# Mutations in a minibinder against a gammaproteobacterial ATPase

The target is an ATPase from Gammaproteobacteria, possibly a single domain of the protein.

Target sequence: MNNVMLDIETVGSGSNAAIVSIGAVFFDPLNGKLGDTFYAVINLKSAAYYGEIDAGTVMWWMKQSEEARAVFNDDKAVSLKDALTEFTTFMAKVPEFKNRYVWGNGCTFDNVIVGNAFKKARISQPWPYSGDRDVRTIVDLGRNILGTDPKYTMKREGVAHNALDDAIHQAKYVSEIYSQLKQPFVEVKA

The site is mostly helical. It combines a nonpolar patch (Val11, Leu44, Ile53, Ala55, Val58, Met59, Trp61, Met62 and Phe72) with Tyr49 and the charged residues Lys45, Glu52, Lys63 and Arg69. The starting binder, the first lead, has 65 residues and meets the site with three helices.

Starting sequence: GNEEDSEFLAKFSKKELKQKIKIVEEMREGVVERHGLSRTDPTVKRTYDALDEVLEELYRQLRKK

Structure prediction before any mutation:
Amino acid sequence: MNNVMLDIETVGSGSNAAIVSIGAVFFDPLNGKLGDTFYAVINLKSAAYYGEIDAGTVMWWMKQSEEARAVFNDDKAVSLKDALTEFTTFMAKVPEFKNRYVWGNGCTFDNVIVGNAFKKARISQPWPYSGDRDVRTIVDLGRNILGTDPKYTMKREGVAHNALDDAIHQAKYVSEIYSQLKQPFVEVKA
Amino acid sequence: GNEEDSEFLAKFSKKELKQKIKIVEEMREGVVERHGLSRTDPTVKRTYDALDEVLEELYRQLRKK
Repeated sequence: MNNVMLDIETVGSGSNAAIVSIGAVFFDPLNGKLGDTFYAVINLKSAAYYGEIDAGTVMWWMKQSEEARAVFNDDKAVSLKDALTEFTTFMAKVPEFKNRYVWGNGCTFDNVIVGNAFKKARISQPWPYSGDRDVRTIVDLGRNILGTDPKYTMKREGVAHNALDDAIHQAKYVSEIYSQLKQPFVEVKA
Repeated sequence: GNEEDSEFLAKFSKKELKQKIKIVEEMREGVVERHGLSRTDPTVKRTYDALDEVLEELYRQLRKK
């Protein structure tokens, strides 16, 4: 199992946005199996130290539910450097660096922001750029080729805007689209 | 806009506003620590000013309670 679904929560909106949580789950899109999970909360001082904050995003958080904002009061919050070091250990469950695939929704958001965080922390990024995968492209294939949209039709579990719960949901609906792509084409009946 | 945000924030209790203020103040503390390492970084000033704008609105709402 060498595919990781990555999801992050930020208090900024650009490529250098301050990260407040990282959620990830190993998955196999070919069989829909979920594997090990990763969840880290980054303390607000560390997040603001290493990343950019945007007032609109902060105000958006102030408007969310108390449950969604629980990330800002988490007693288990760690520094960005510690979170990225732990994430590196998590990715090392795939021994061969070249075989590590990281999915983002889109990867121009999640993967770029986390990659920039690794650079700022002066820690080597634990996956190759050729390993980037994009949830949005698979969703587009599902909609336009298969006529299916499990992103919206599949029941979401857990807390909305929780990085791990969102990563798990994304892994499930990507795997559903893969499952349908593997099936022979069938005649559509009225 | 900002007027819509002000009306939304007015709905929160004194206790809720204090909790939100603490969150934003903690963010600002991190920005101040970064600024101590780089006095010429204009993004530090922009970020500090943006957080101050959010805090000023929260303080205004708290004072009305």

All structures and outcomes are computed, so any effect on binding, however reasonable, remains a prediction. Residues belong to the binder unless labelled as the target's.

(1) Leu9Tyr/Phe12Tyr/Leu51Lys is far inferior to the current lead by the score. In the lead, Leu9 rests on target Met59, Phe12 grazes target Met62, and Leu51 lies against target Ile53. The mutant has no reliable modelled placement. Polar groups may suit these nonpolar partners poorly, but no single mutation can be blamed.

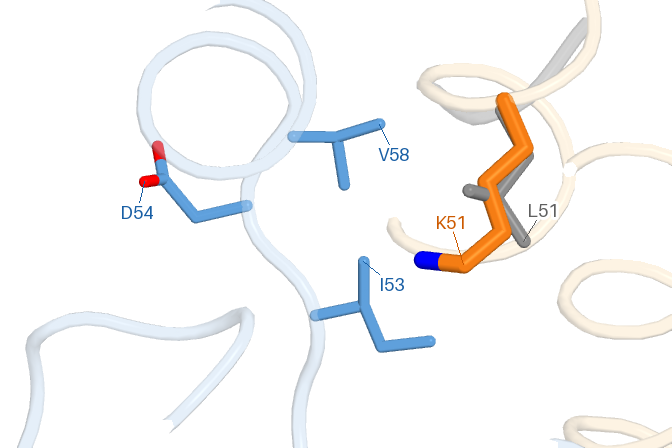
Leu51Lys overlaid on the earlier pose near target Ile53, Asp54 and Val58, with the old side chain gray, the new one orange and target residues blue. Throughout, dashed lines are the polar contacts of just the one model drawn; the text follows the consensus of the predictions, so the two can differ.

(2) Ile23Phe is far superior by the score and becomes the current lead. In helix 2, Ile23 touches target Leu44 and Phe72. Phenylalanine keeps both and also reaches target Val11, Trp61 and Met62. The larger ring probably fills a hydrophobic pocket more completely, outweighing losses elsewhere that include the salt bridge from Glu29 to target Lys45.

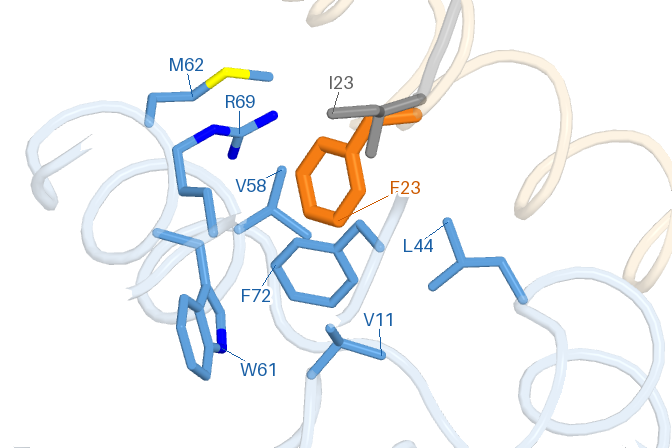
Ile23Phe among target Val11, Leu44, Trp61, Met62 and Phe72.

(3) Asp5Glu/Glu26Gln/Val31Phe scores as inferior. Position 5 in helix 1 nearly loses its contact with target Met59, while position 26 stays on target Leu44. Phe31 settles against target Ile53, which valine only brushes, and Glu29 regains its salt bridge. These mixed changes do not clearly explain the decline.

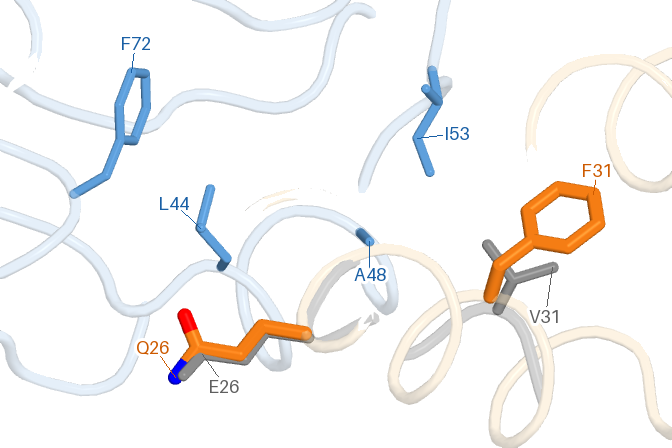
Glu26Gln and Val31Phe with target Leu44, Ala48, Ile53 and Phe72.

(4) Lys20Val/Arg34Leu/Leu51Phe is far inferior. In the lead, Lys20 hydrogen-bonds to the backbone of target Met62, Arg34 lies on target Tyr49, and Leu51 covers target Ile53. The mutant cannot be placed with confidence, so it is unclear whether the two shorter side chains or the bulkier one cause the trouble.

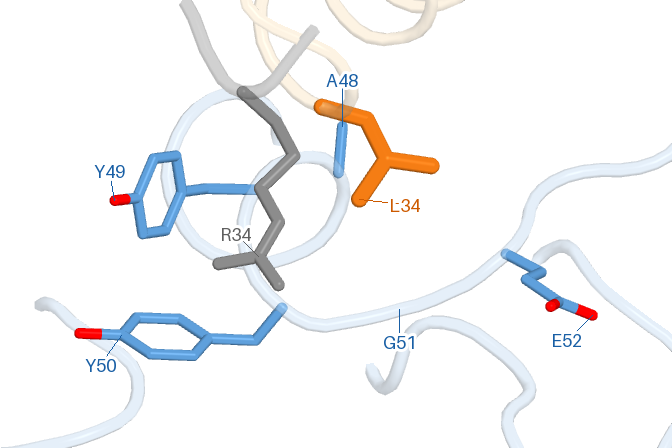
Arg34Leu near target Ala48, Tyr49 and Glu52.

(5) Lys20Met is level with the current lead and is not kept. Methionine still lies against target Met62, giving up the hydrogen bond but removing a positive charge near target Arg69. Phe23 meanwhile loses target Val11, Trp61 and Met62 and picks up target Asn73. Relief of the repulsion may roughly offset these losses.

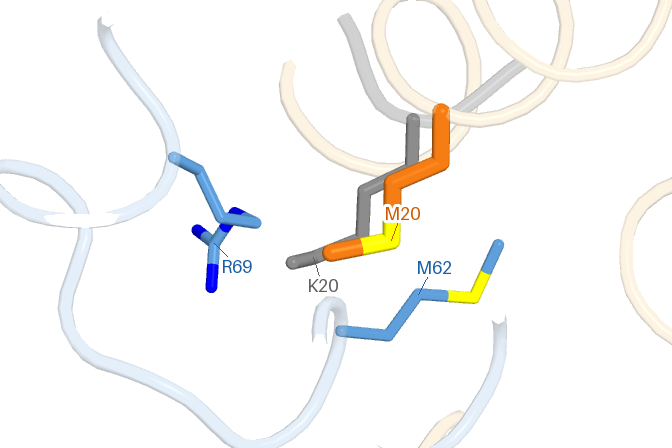
Lys20Met beside target Met62 and Arg69.

(6) With Met27Pro, the score marks the mutant as inferior. Met27 extends from helix 2 to target Val11, Leu44, Ile53 and Val58. The mutant sits differently on the target, with proline meeting only target Ala55. Proline lacks methionine's reach and cannot donate a helical backbone hydrogen bond, and either could account for the result.

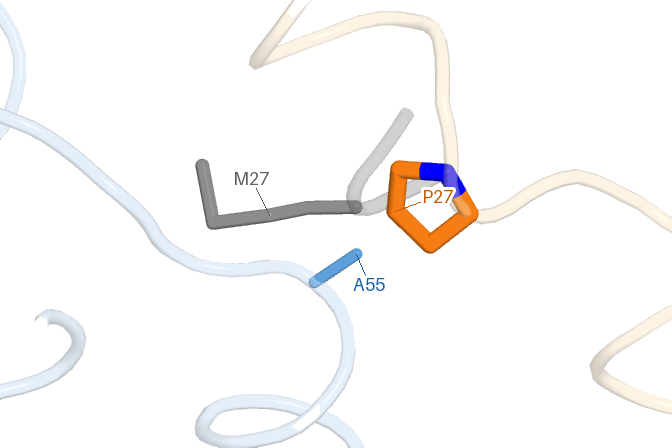
Met27Pro near target Ala55, with the old binder overlaid on the new pose.

(7) Glu16His/Phe23Ile/Arg34Tyr proves far inferior. It removes a negative charge near target Glu66, but also takes the ring out of the pocket and replaces the arginine on target Tyr49. No dependable pose emerges. Reversing the gain of mutant 2 probably contributes, although the starting design binds in the model with Ile23, so the other mutations likely matter too.

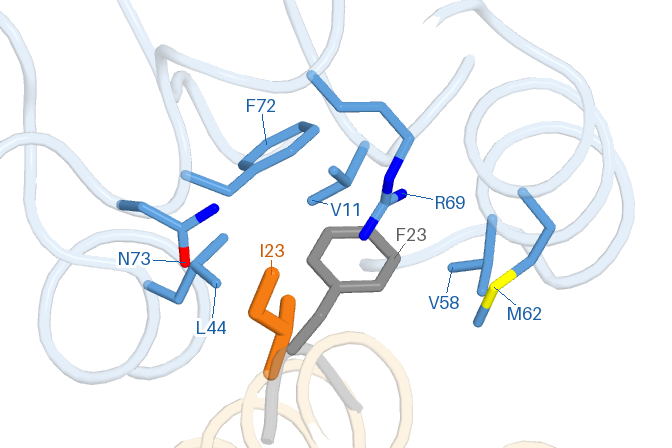
Phe23Ile overlaid on the earlier pose, near target Val11, Leu44, Met62 and Phe72.

(8) Phe23Val/Thr47Leu/Leu51Trp is also far inferior by the score. The binder shifts, and Val23 holds no lasting contact with the target. In helix 3, Leu47 reaches target Leu44 and Val58, whereas threonine only skims target Ile53, and Trp51 stays on target Ile53. Extra bulk here apparently cannot replace the ring at 23.

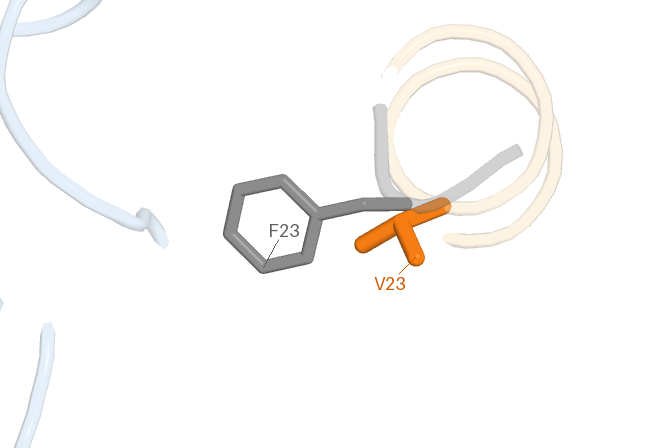
Phe23Val, with the old binder overlaid on the new pose and no target residue close enough to draw.

(9) Glu29Asp gives an inferior mutant. Both side chains, in helix 2, touch target Lys45 and carry the same charge. Aspartate is shorter and less favorable in helices, which may matter, but the contacts themselves offer no explanation.

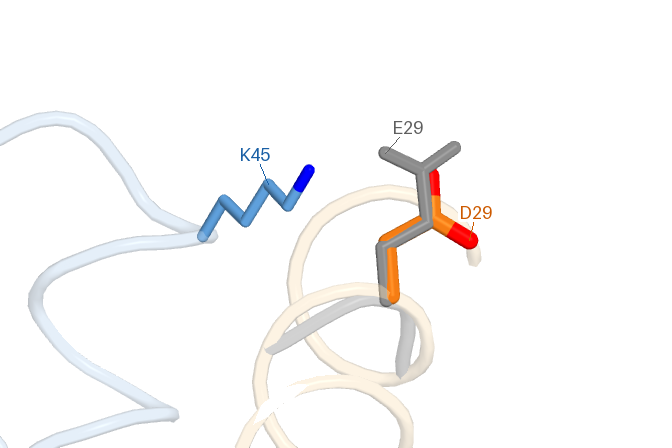
Glu29Asp next to target Lys45.

(10) Lys20Ala/Phe23Leu/Glu56Ala is inferior to the current lead. Ala20 touches target Met62 without the hydrogen bond, and position 56 stays off the interface. Leu23 retains only target Leu44 and Phe72, as isoleucine does. Poorer filling of the pocket is a plausible cause, despite added contacts from Leu9, Phe12 and Glu26.

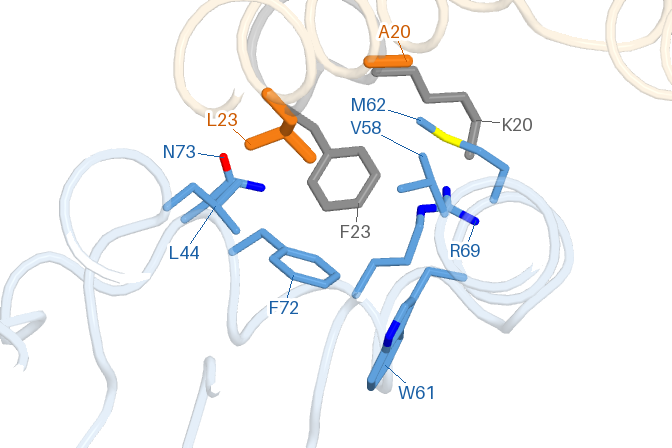
Phe23Leu and Lys20Ala with target Leu44, Trp61, Met62, Arg69 and Phe72.

(11) By the score, Val24Phe/Glu33Arg/Thr47Arg is far inferior. In the lead, Val24 and Thr47 only graze target Met62 and Ile53, respectively, while Glu33 lies on target Tyr49 and forms a salt bridge with target Lys45. The mutant's placement is uncertain. Arg33 could repel that lysine, and the other two large side chains could crowd the interface.

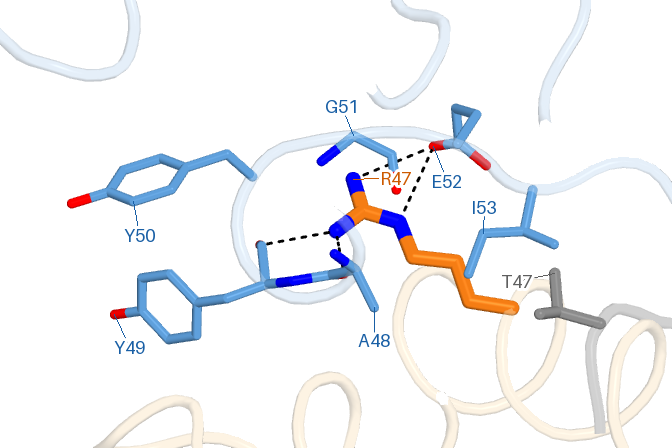
Thr47Arg near target Tyr49, Glu52 and Ile53.

(12) Phe8Leu/Glu29Asp/Ala50Pro comes out far inferior. Leu8 keeps target Lys63 but loses target Met62, and Asp29 remains on target Lys45. Pro50 hardly reaches target Ala55, against which alanine sits, and may distort helix 3. The drop exceeds that of Glu29Asp alone, suggesting a further cost from one or both of the other mutations.

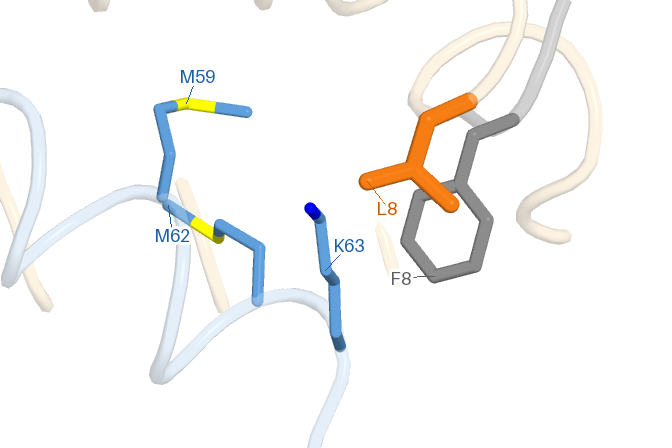
Phe8Leu with target Met59, Met62 and Lys63.

(13) Lys20Met/Thr47Gln/Val54Ile is superior and becomes the current lead. Met20 lies against target Met62 and Arg69 without lysine's repulsion. Gln47 replaces threonine's glancing contact, touching target Glu52 and hydrogen-bonding to the backbone of target Ile53. Ile54 adds target Ala55 and Val58 to valine's contact with target Met59, and Phe23 also gains target Val58. Since Lys20Met alone is neutral, the improvement probably involves the helix 3 mutations, separately or in combination.

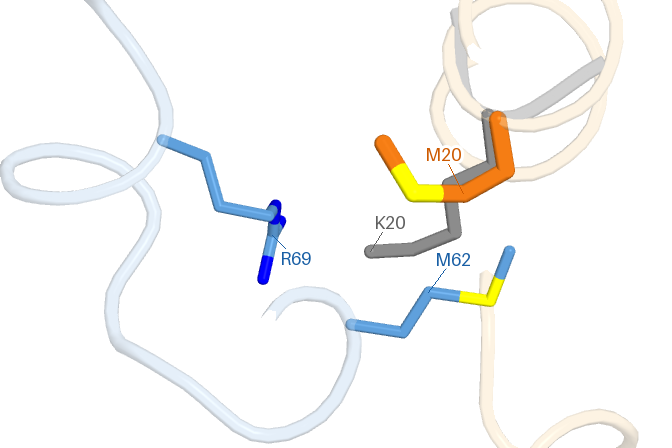
Lys20Met with target Met62 and Arg69.

(14) Gln47Asn is inferior by the score. Asparagine keeps the backbone hydrogen bond to target Ile53 and leans on that residue, but no longer touches target Glu52. Phe23 also loses target Val58 and Met62, while gaining target Asn73. The shorter amide may make its bond at the expense of the fit in the pocket.

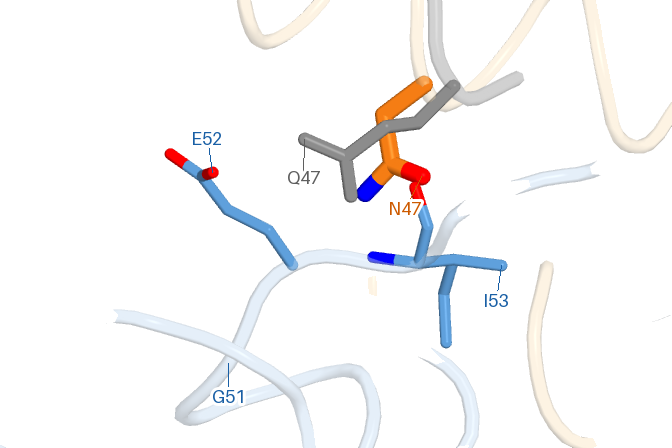
Gln47Asn beside target Gly51, Glu52 and Ile53.

(15) Phe12Leu/Val32Lys/Leu37Asp scores as superior and is carried forward. In a loop, Leu12 gives up phenylalanine's contact with target Met62. Position 32 in helix 2 and loop position 37 have no persistent target contact before or after, while Ala50 gains one with target Ala55. The contacts explain little here, though replacing nonpolar residues with charged ones away from the interface may favor the binder's fold.

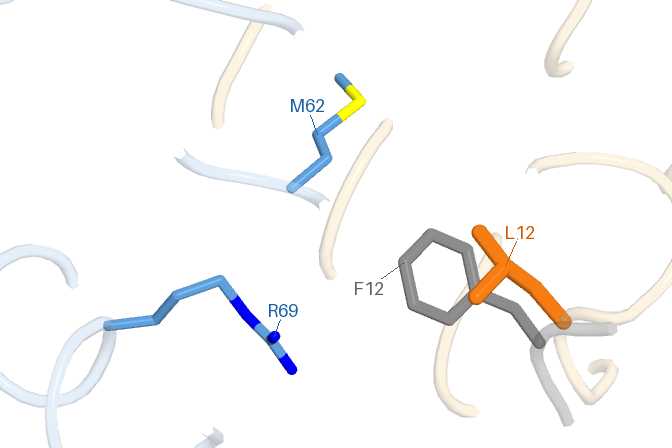
Phe12Leu near target Met62 and Arg69.

Mutant 15 is the best design overall. It is far superior to the start by the score, and its interface is predicted with confidence. It carries Phe12Leu/Lys20Met/Ile23Phe/Val32Lys/Leu37Asp/Thr47Gln/Val54Ile.

Final sequence: GNEEDSEFLAKLSKKELKQMIKFVEEMREGVKERHGDSRTDPTVKRQYDALDEILEELYRQLRKK

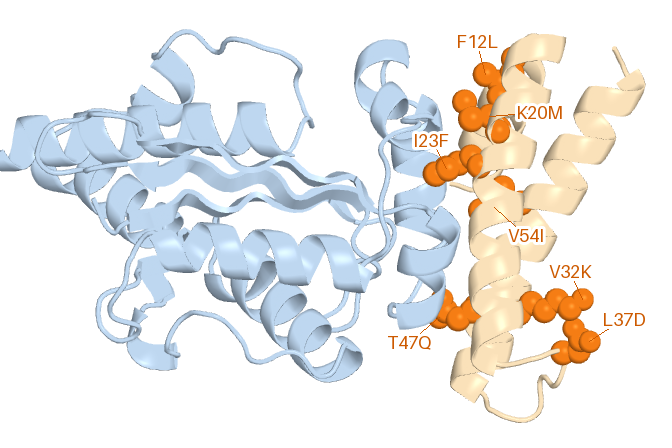
The final complex, with the target pale blue, the binder pale orange and side chains that differ from the start as orange spheres.

For this target, the predictions favor a hydrophobic center on helix 2: phenylalanine at 23 in the pocket formed by target Val11, Leu44, Val58, Trp61, Met62 and Phe72, with a long nonpolar side chain, methionine, at 27. On helix 3, they favor glutamine over asparagine at 47, bonded to the backbone of target Ile53. With less certainty, they support nonpolar Ala50, Leu51 and Ile54 along target Ile53 to Met59, and Phe8 and Leu9 against target Met62 and Met59, respectively. At the rim, the favored design places Glu29 and Glu33 by target Lys45, Asp5 by target Lys63, and Arg34 on target Tyr49, while position 20 accepts lysine or methionine.

The predictions disfavor isoleucine at 23, proline at 27, aspartate at 29 and asparagine at 47. Leucine or valine at 23, proline at 50, arginine at 33, and charged or aromatic residues at 51 also appear best avoided, although each is tested only alongside other mutations.